# Shaping a nanobody against ComFB

The surface this nanobody (VHH) covers on the competence protein ComFB, from Piscirickettsiaceae, is mostly helical. A short loop links two of its helical stretches, and aromatic side chains mingle with polar and charged ones. Every structure and outcome here comes from computation, not from measured affinities.

Target sequence: MAMDTVHNYYERLIFNEIKEKYGDNIDENQAADMACIALNRIAPRYIRYDIDMSFYMSTDEHWEIQKRVTKAVKKAYKKVKD

Starting binder: QVKLQQSGGGLVQPGGSLRLSCAASESISSALAAGWYRQAPGNQRELVATINKPGVIKYADSVKGRFTISRDNAKNTVYLQMNNLEPGDTAVYYCNLIYFNSDGVPVFYWGQGTQVTVSS

Predicted structure:
């Protein structure tokens, strides 16, 4: 039960970016491949509760994380499209 | 979908004061962070002030001591009090709020911008 809370902070951010920016242009297998590629491009941050990071960040810190996610997912998209 | 409505800009003489307001369509007590940014013609948008969920505040060096960010949870409004304004403060000012979406992902919401002009 407690172990089920352990996750990489970037997972939901990357999944959301893929869905919101690229969902109309890819199938489910391409989306899963993109998630793996993008996750492997960002050093993971393992946490239990997203609010423990998200509540303590300023707007510019949130922005820097989003820029990392945007870049990693864009590169992943290029790879699944050749 | 959060909507942000800005108000309070305008023309002011050097040394004057303005208070910018940013009203949110959802509770700002739920926001992860709020901030004010500005952009002058030919420049990149820059951070002016930001406040996080617990209330920790950060200011750009150029406005420190003159500007104050605050929030009023009852009115769902974030403010920027700007005192002792200088011509270099002339810019379009944007408010930014960050909320979790239904999947727990931080999403950025921006106000429409308000012009502040400091000239004699």
């Amino acid at each position: 039960m407690a172990m089920d809370t352990v996750h990489n902070y970037y997972e939901r951010l990357i999944f959301n970016e893929i869905k919101e920016k690229y969902g109309d242009n890819i199938d489910e297998n391409q989306a899963a491949d993109m998630a793996c590629i993008a996750l492997n491009r960002i050093a993971p941050r393992y946490i239990r509760y997203d609010i423990d990071m998200s509540f303590y960040m300023s707007t510019d810190e949130h922005w820097e994380i989003q820029k990392r996610v945007t870049k990693a997912v864009k590169k992943a998209y290029k790879k699944v499209k050749d | 979908q959060v909507k942000l409505q800005q108000s309070g800009g305008g023309l002011v003489q050097p040394g004057g004061s303005l208070r910018l307001s940013c009203a949110a369509s959802e509770s700002i007590s739920s926001a992860l962070a709020a901030g004010w940014y500005r952009q002058a013609p030919g420049n990149q948008r820059e951070l002016v002030a930001t406040i996080n969920k617990p209330g920790v505040i950060k200011y750009a060096d150029s406005v420190k001591g003159r500007f104050t960010i605050s929030r009023d949870n009852a009115k769902n409004t974030v403010y920027l009090q700007m005192n002792n304004l200088e011509p270099g403060d002339t810019a379009v000012y944007y408010c930014n709020l960050i909320y979790f979406n239904s999947d727990g992902v931080p999403v950025f919401y921006w106000g429409q911008g308000t012009q502040v002009t400091v000239s004699s």

Residues are numbered sequentially along each chain, not by an antibody scheme. Each variant is built on, and compared with, the best design so far, called the working design.

## The central loop and the helix beyond it

T50R replaces the binder's CDR2 Thr50, which rests against target Ser58 and hydrogen-bonds to Thr59, including its backbone. Can this variant out-bind the starting design? No, it is predicted to fall far short. The complex cannot be modelled reliably, probably because a long, charged arginine cannot reproduce threonine's close polar fit.

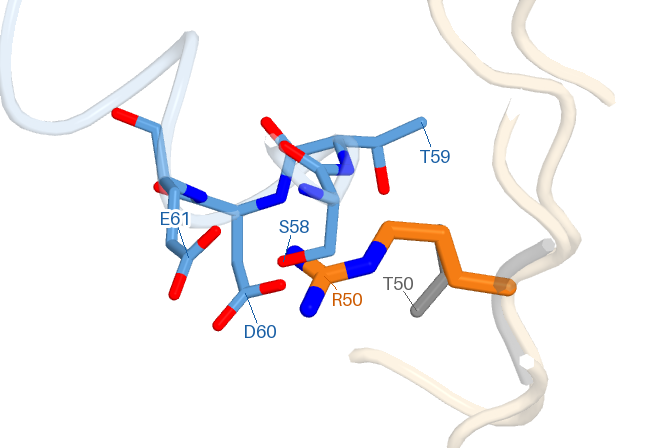
T50R is overlaid on the earlier pose near target Ser58, Thr59 and Asp60, with the old side chain gray, the new one orange and target residues blue. Dashes in these pictures mark polar contacts in a single prediction; the text follows the consensus of the predictions, so the two can differ.

In CDR3, Phe108 lies against target His62, Trp63 and Gln66. Does F108I damage the interface? No, it likely benefits binding, and the variant becomes the working design. Ile108 keeps Trp63 and Gln66 but leaves His62, as does the binder's Leu32. Framework Tyr37 and Arg45 now reach target Trp63, and binder Asn96 meets target Thr59, suggesting that a smaller side chain lets its neighbours settle closer.

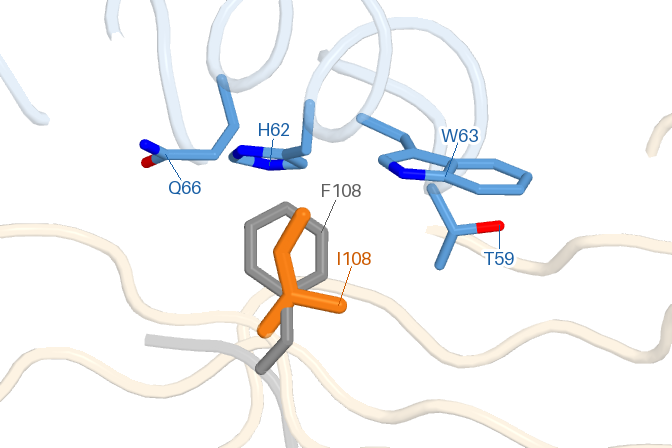
F108I is shown with target His62, Trp63 and Gln66.

## CDR3 and its neighbouring loops

N101T and G104R alter CDR3, where Asn101 hydrogen-bonds to target Asn16 and Gly104 grazes Arg12. What do they do to binding strength? It is predicted to decrease. Thr101 finds no stable partner, Arg104 brings positive charge near target Arg12, and binder Asp103 loses its salt bridge to target Lys19. The missing hydrogen bond or charge repulsion could be responsible.

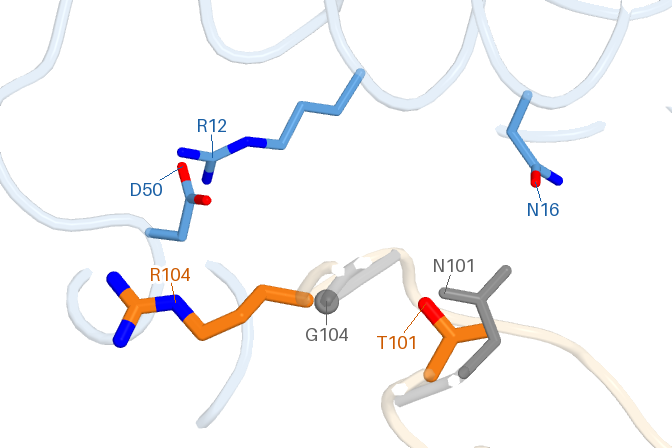
N101T and G104R are shown with target Arg12, Asn16 and Asp50.

CDR2's Pro54 touches target Tyr56, while CDR3's Ile98 sits against Thr59 and His62. Should we expect P54V with I98L to leave binding intact, or change it? The prediction is a change much for the worse. Val54 adds target Phe55 and new hydrogen bonds appear elsewhere, but Leu98 and binder Ala33 lose their packing on target Thr59, and binder Thr50 loses its bond to that residue's backbone. A loosened grip on Thr59 may outweigh the gains, though neither substitution is tested alone.

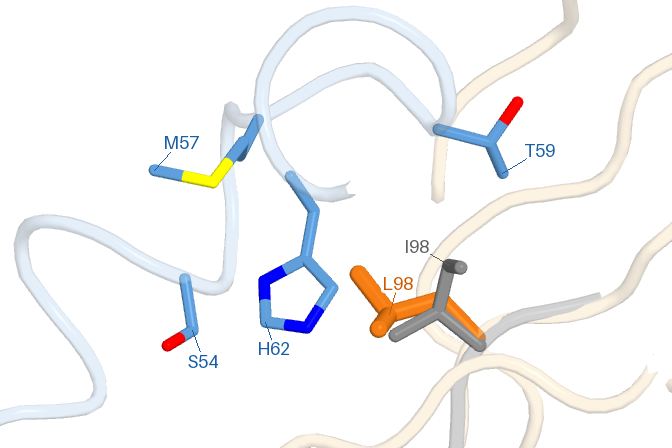
I98L is shown with target Met57, Thr59 and His62.

D103T removes the CDR3 aspartate that pairs with target Lys19. True or false: this makes a weaker binder. False; predicted binding barely shifts, and the working design keeps Asp103. Thr103 only brushes target Arg12 and Asn16, so the salt bridge appears dispensable, as solvent-exposed ones often are.

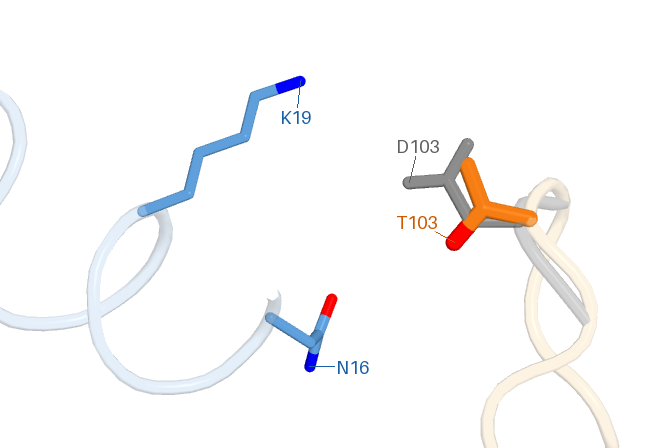
D103T is shown with target Asn16 and Lys19.

L32I changes a CDR1 leucine that touches target Phe55, and D103F replaces that same Lys19-pairing aspartate. Is binding preserved? It is preserved and improved in the prediction, and both substitutions carry forward. Ile32 spans target Ser54, Phe55 and His62, and binder Lys53 gains a backbone-to-backbone hydrogen bond with Phe55, although binder Pro106 leaves target Leu13. Phe103 only skims target Arg12 and Asn16. A better fit around Phe55 is plausible, but the credit cannot be divided.

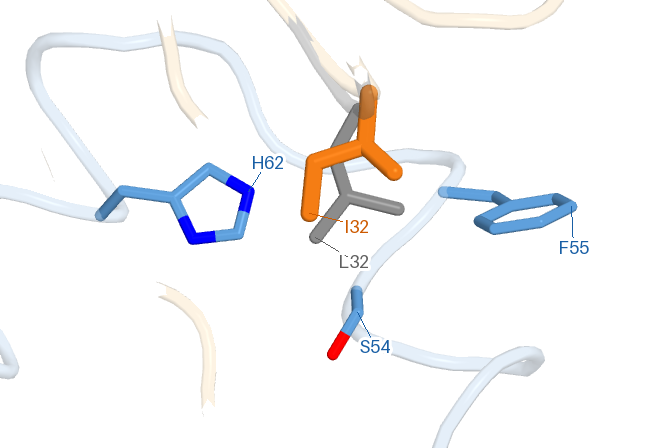
L32I is shown with target Ser54, Phe55 and His62.

## Around target Phe55 and Thr59

A34V and N96L both concern target Thr59, which CDR1's Ala34 touches lightly and CDR3's Asn96 packs against. Can this variant beat the working design? No, its predicted binding is far poorer. No dependable pose emerges; added hydrophobic bulk may crowd the polar threonine.

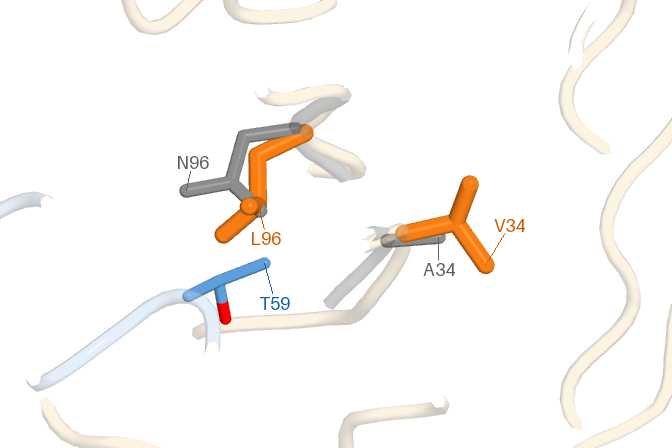
A34V and N96L are overlaid on the earlier pose beside target Thr59.

CDR3's Phe100 nestles against target Ile51, Ser54 and Phe55. Does F100W harm the interface? Yes, binding likely suffers badly. The binder's placement becomes uncertain, perhaps because the larger indole ring has too little room.

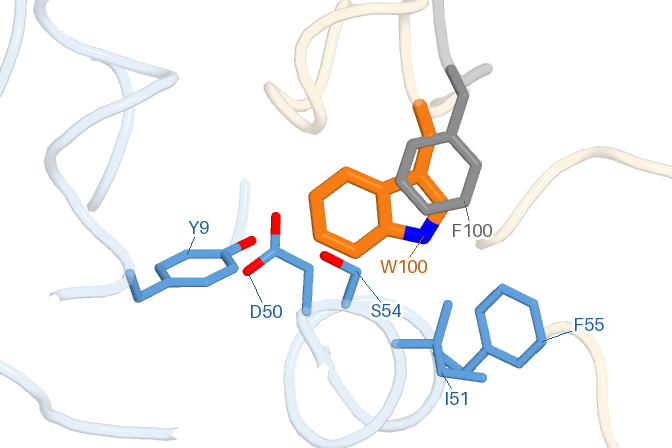
F100W is overlaid on the earlier pose near target Ile51, Ser54 and Phe55.

CDR1's Ala33 just reaches target Met57, Thr59 and His62, and Ile98 packs on the latter two. How do A33L and I98V affect binding strength? It drops steeply in the prediction. With no trustworthy pose to inspect, crowding at position 33 and lost packing at 98 both remain possible causes.

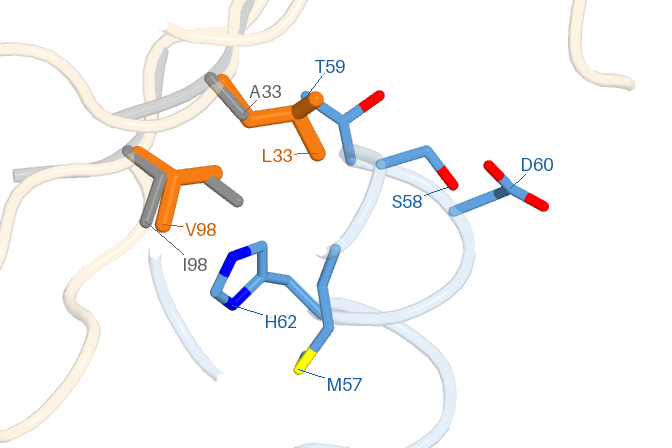
A33L and I98V are overlaid on the earlier pose near target Met57, Thr59 and His62.

A33Q changes the same lightly touching alanine, while N52H replaces a CDR2 asparagine that leans on target Tyr56 and hydrogen-bonds to its backbone. Should binding stay intact or change? It is expected to change greatly for the worse. The docking is unreliable. Glutamine may be too large, or histidine may miss the backbone bond.

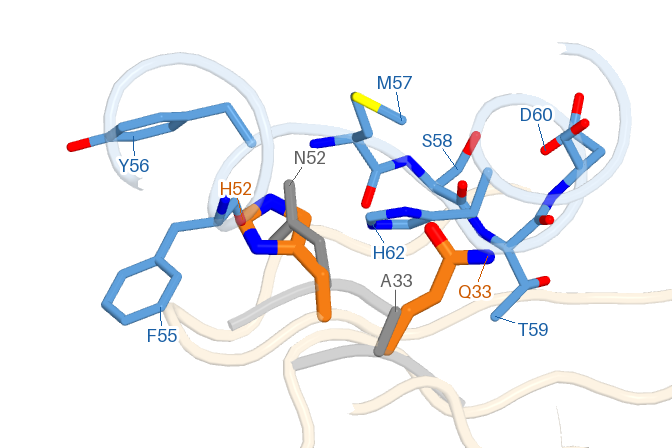
A33Q and N52H are overlaid on the earlier pose near target Tyr56, Met57 and Thr59.

## The Arg12 edge and the Tyr56 backbone

G104S adds a small side chain where CDR3's glycine grazes target Arg12. True or false: binding weakens. False; it is predicted to stay about level, and Gly104 is retained. Ser104 makes only glancing contact with target Arg12 and Asp50, so a small, neutral residue seems tolerated.

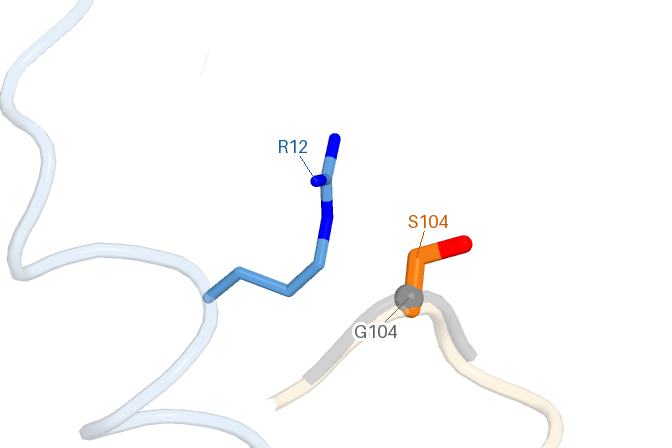
G104S is shown with target Arg12.

In CDR3, Phe103 skims target Arg12 and Asn16, and Val105 packs against both and Leu13. Does binding survive F103W with V105E? No, it is predicted to be sharply reduced. No convincing pose remains. Placing a charge against target Leu13 could be costly despite the nearby arginine, though tryptophan's bulk may also matter.

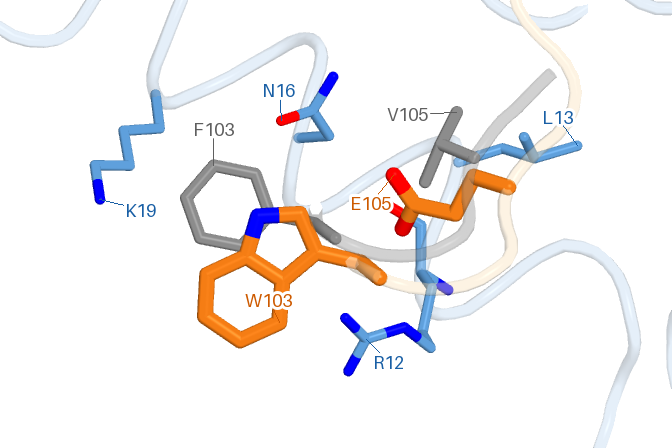
F103W and V105E are shown with target Arg12, Leu13 and Asn16.

A34G trims the alanine beside target Thr59, and N52I replaces the asparagine bonded to target Tyr56. Can this variant outdo the working design? No, it trails far behind in predicted binding. Its pose is unresolved. Isoleucine's side chain cannot hydrogen-bond, and glycine may loosen the binder's fold; either could contribute.

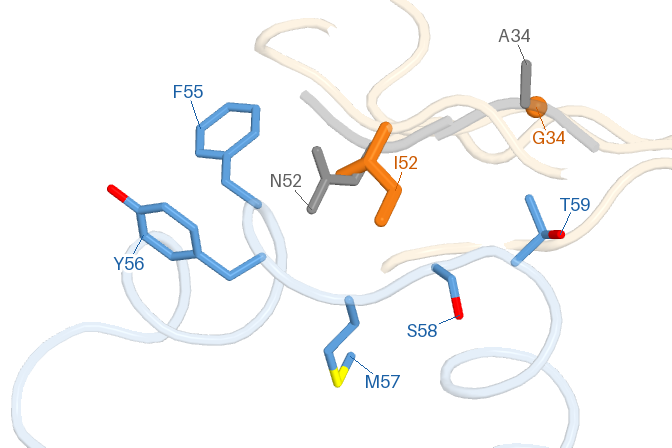
A34G and N52I are shown with target Tyr56, Met57 and Thr59.

## CDR3 from target Phe55 to Trp63

F100L and I108L replace Phe100, against target Ile51, Ser54 and Phe55, and Ile108, now packing only on Trp63. Do they damage the interface? No, binding likely gains, and this becomes the working design. Leu108 touches target Trp63 and Gln66, whereas Leu100 barely reaches Phe55. Better packing at 108 or relieved crowding at 100 might explain it, but the contacts do not settle which.

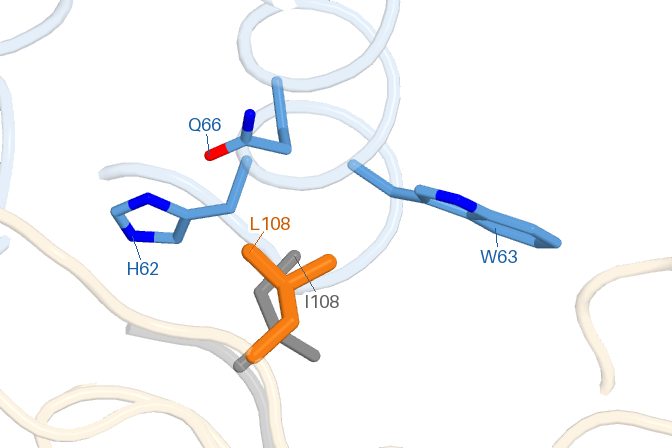
I108L is shown with target His62, Trp63 and Gln66.

A34S and I98V change the alanine grazing target Thr59 and the isoleucine packed on Thr59 and His62. What happens to binding strength? A large decrease is predicted. No pose is credible, and either an added hydroxyl or a shortened side chain could disturb the fit around Thr59.

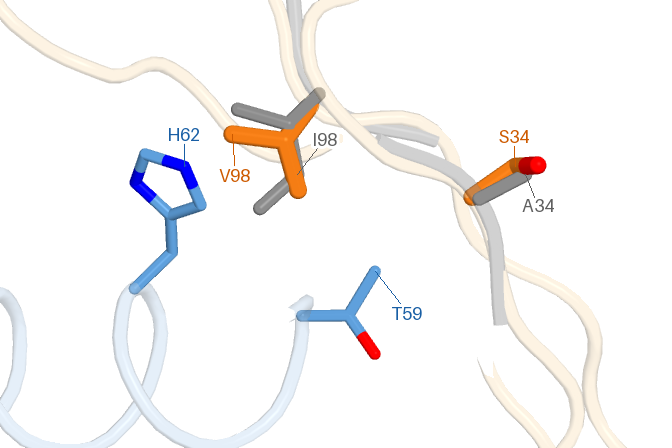
A34S and I98V are overlaid on the earlier pose near target Thr59 and His62.

I98V alone shortens that isoleucine against target Thr59 and His62 by one carbon. Should we expect binding to hold or change? It changes, much for the worse, in the prediction. Val98 instead touches target Tyr56, suggesting that the binder has shifted. Isoleucine's exact shape seems to matter, and this substitution could by itself account for the earlier pairs containing it.

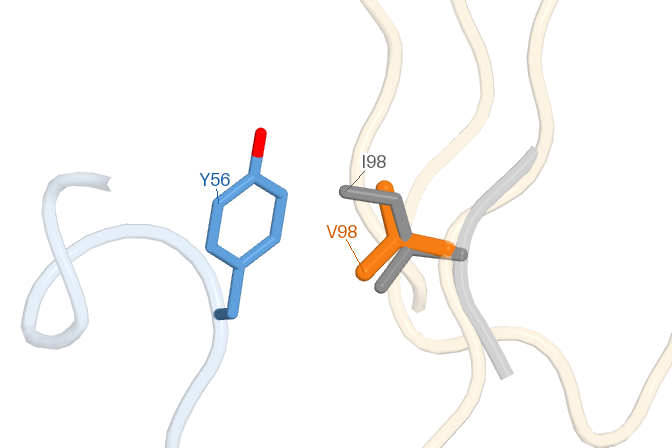
I98V is shown near target Tyr56, with the old binder overlaid on the new pose.

## What the ComFB surface asks for

The best design carries L32I, F100L, D103F and F108L. Its modelled interface is confident, and its predicted binding is far better than at the start.

Final binder: QVKLQQSGGGLVQPGGSLRLSCAASESISSAIAAGWYRQAPGNQRELVATINKPGVIKYADSVKGRFTISRDNAKNTVYLQMNNLEPGDTAVYYCNLIYLNSFGVPVLYWGQGTQVTVSS

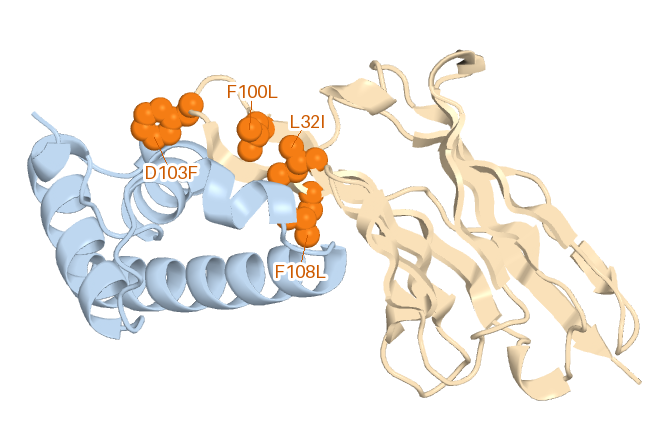
The final complex shows the target in pale blue, the binder in pale orange and side chains that differ from the start as orange spheres.

The predictions favor a close fit around target Thr59. Keep the binder's Thr50 and Tyr37 for hydrogen bonds, and Ile98 for packing against Thr59 and His62. Small alanines at 33 and 34, Asn52 on the target Tyr56 backbone, and Asn96 also look worth keeping, although each is changed only in pairs. Binder Lys58 supplies a salt bridge to target Asp60.

Around this centre, the predictions favor mid-sized aliphatic side chains: Ile32 against target Phe55, leucine at 100, Val105 against target Leu13, and isoleucine or leucine at 108 beside target Trp63. Binder Asn101 offers a hydrogen bond to target Asn16, while position 103 needs no negative charge.

Avoid arginine at 50, tryptophan at 100 and valine at 98, each predicted to be very costly alone. On the weaker evidence of paired substitutions, also avoid leucine at 98, extra bulk at 33 or 34, positive charge at 104 and glutamate at 105.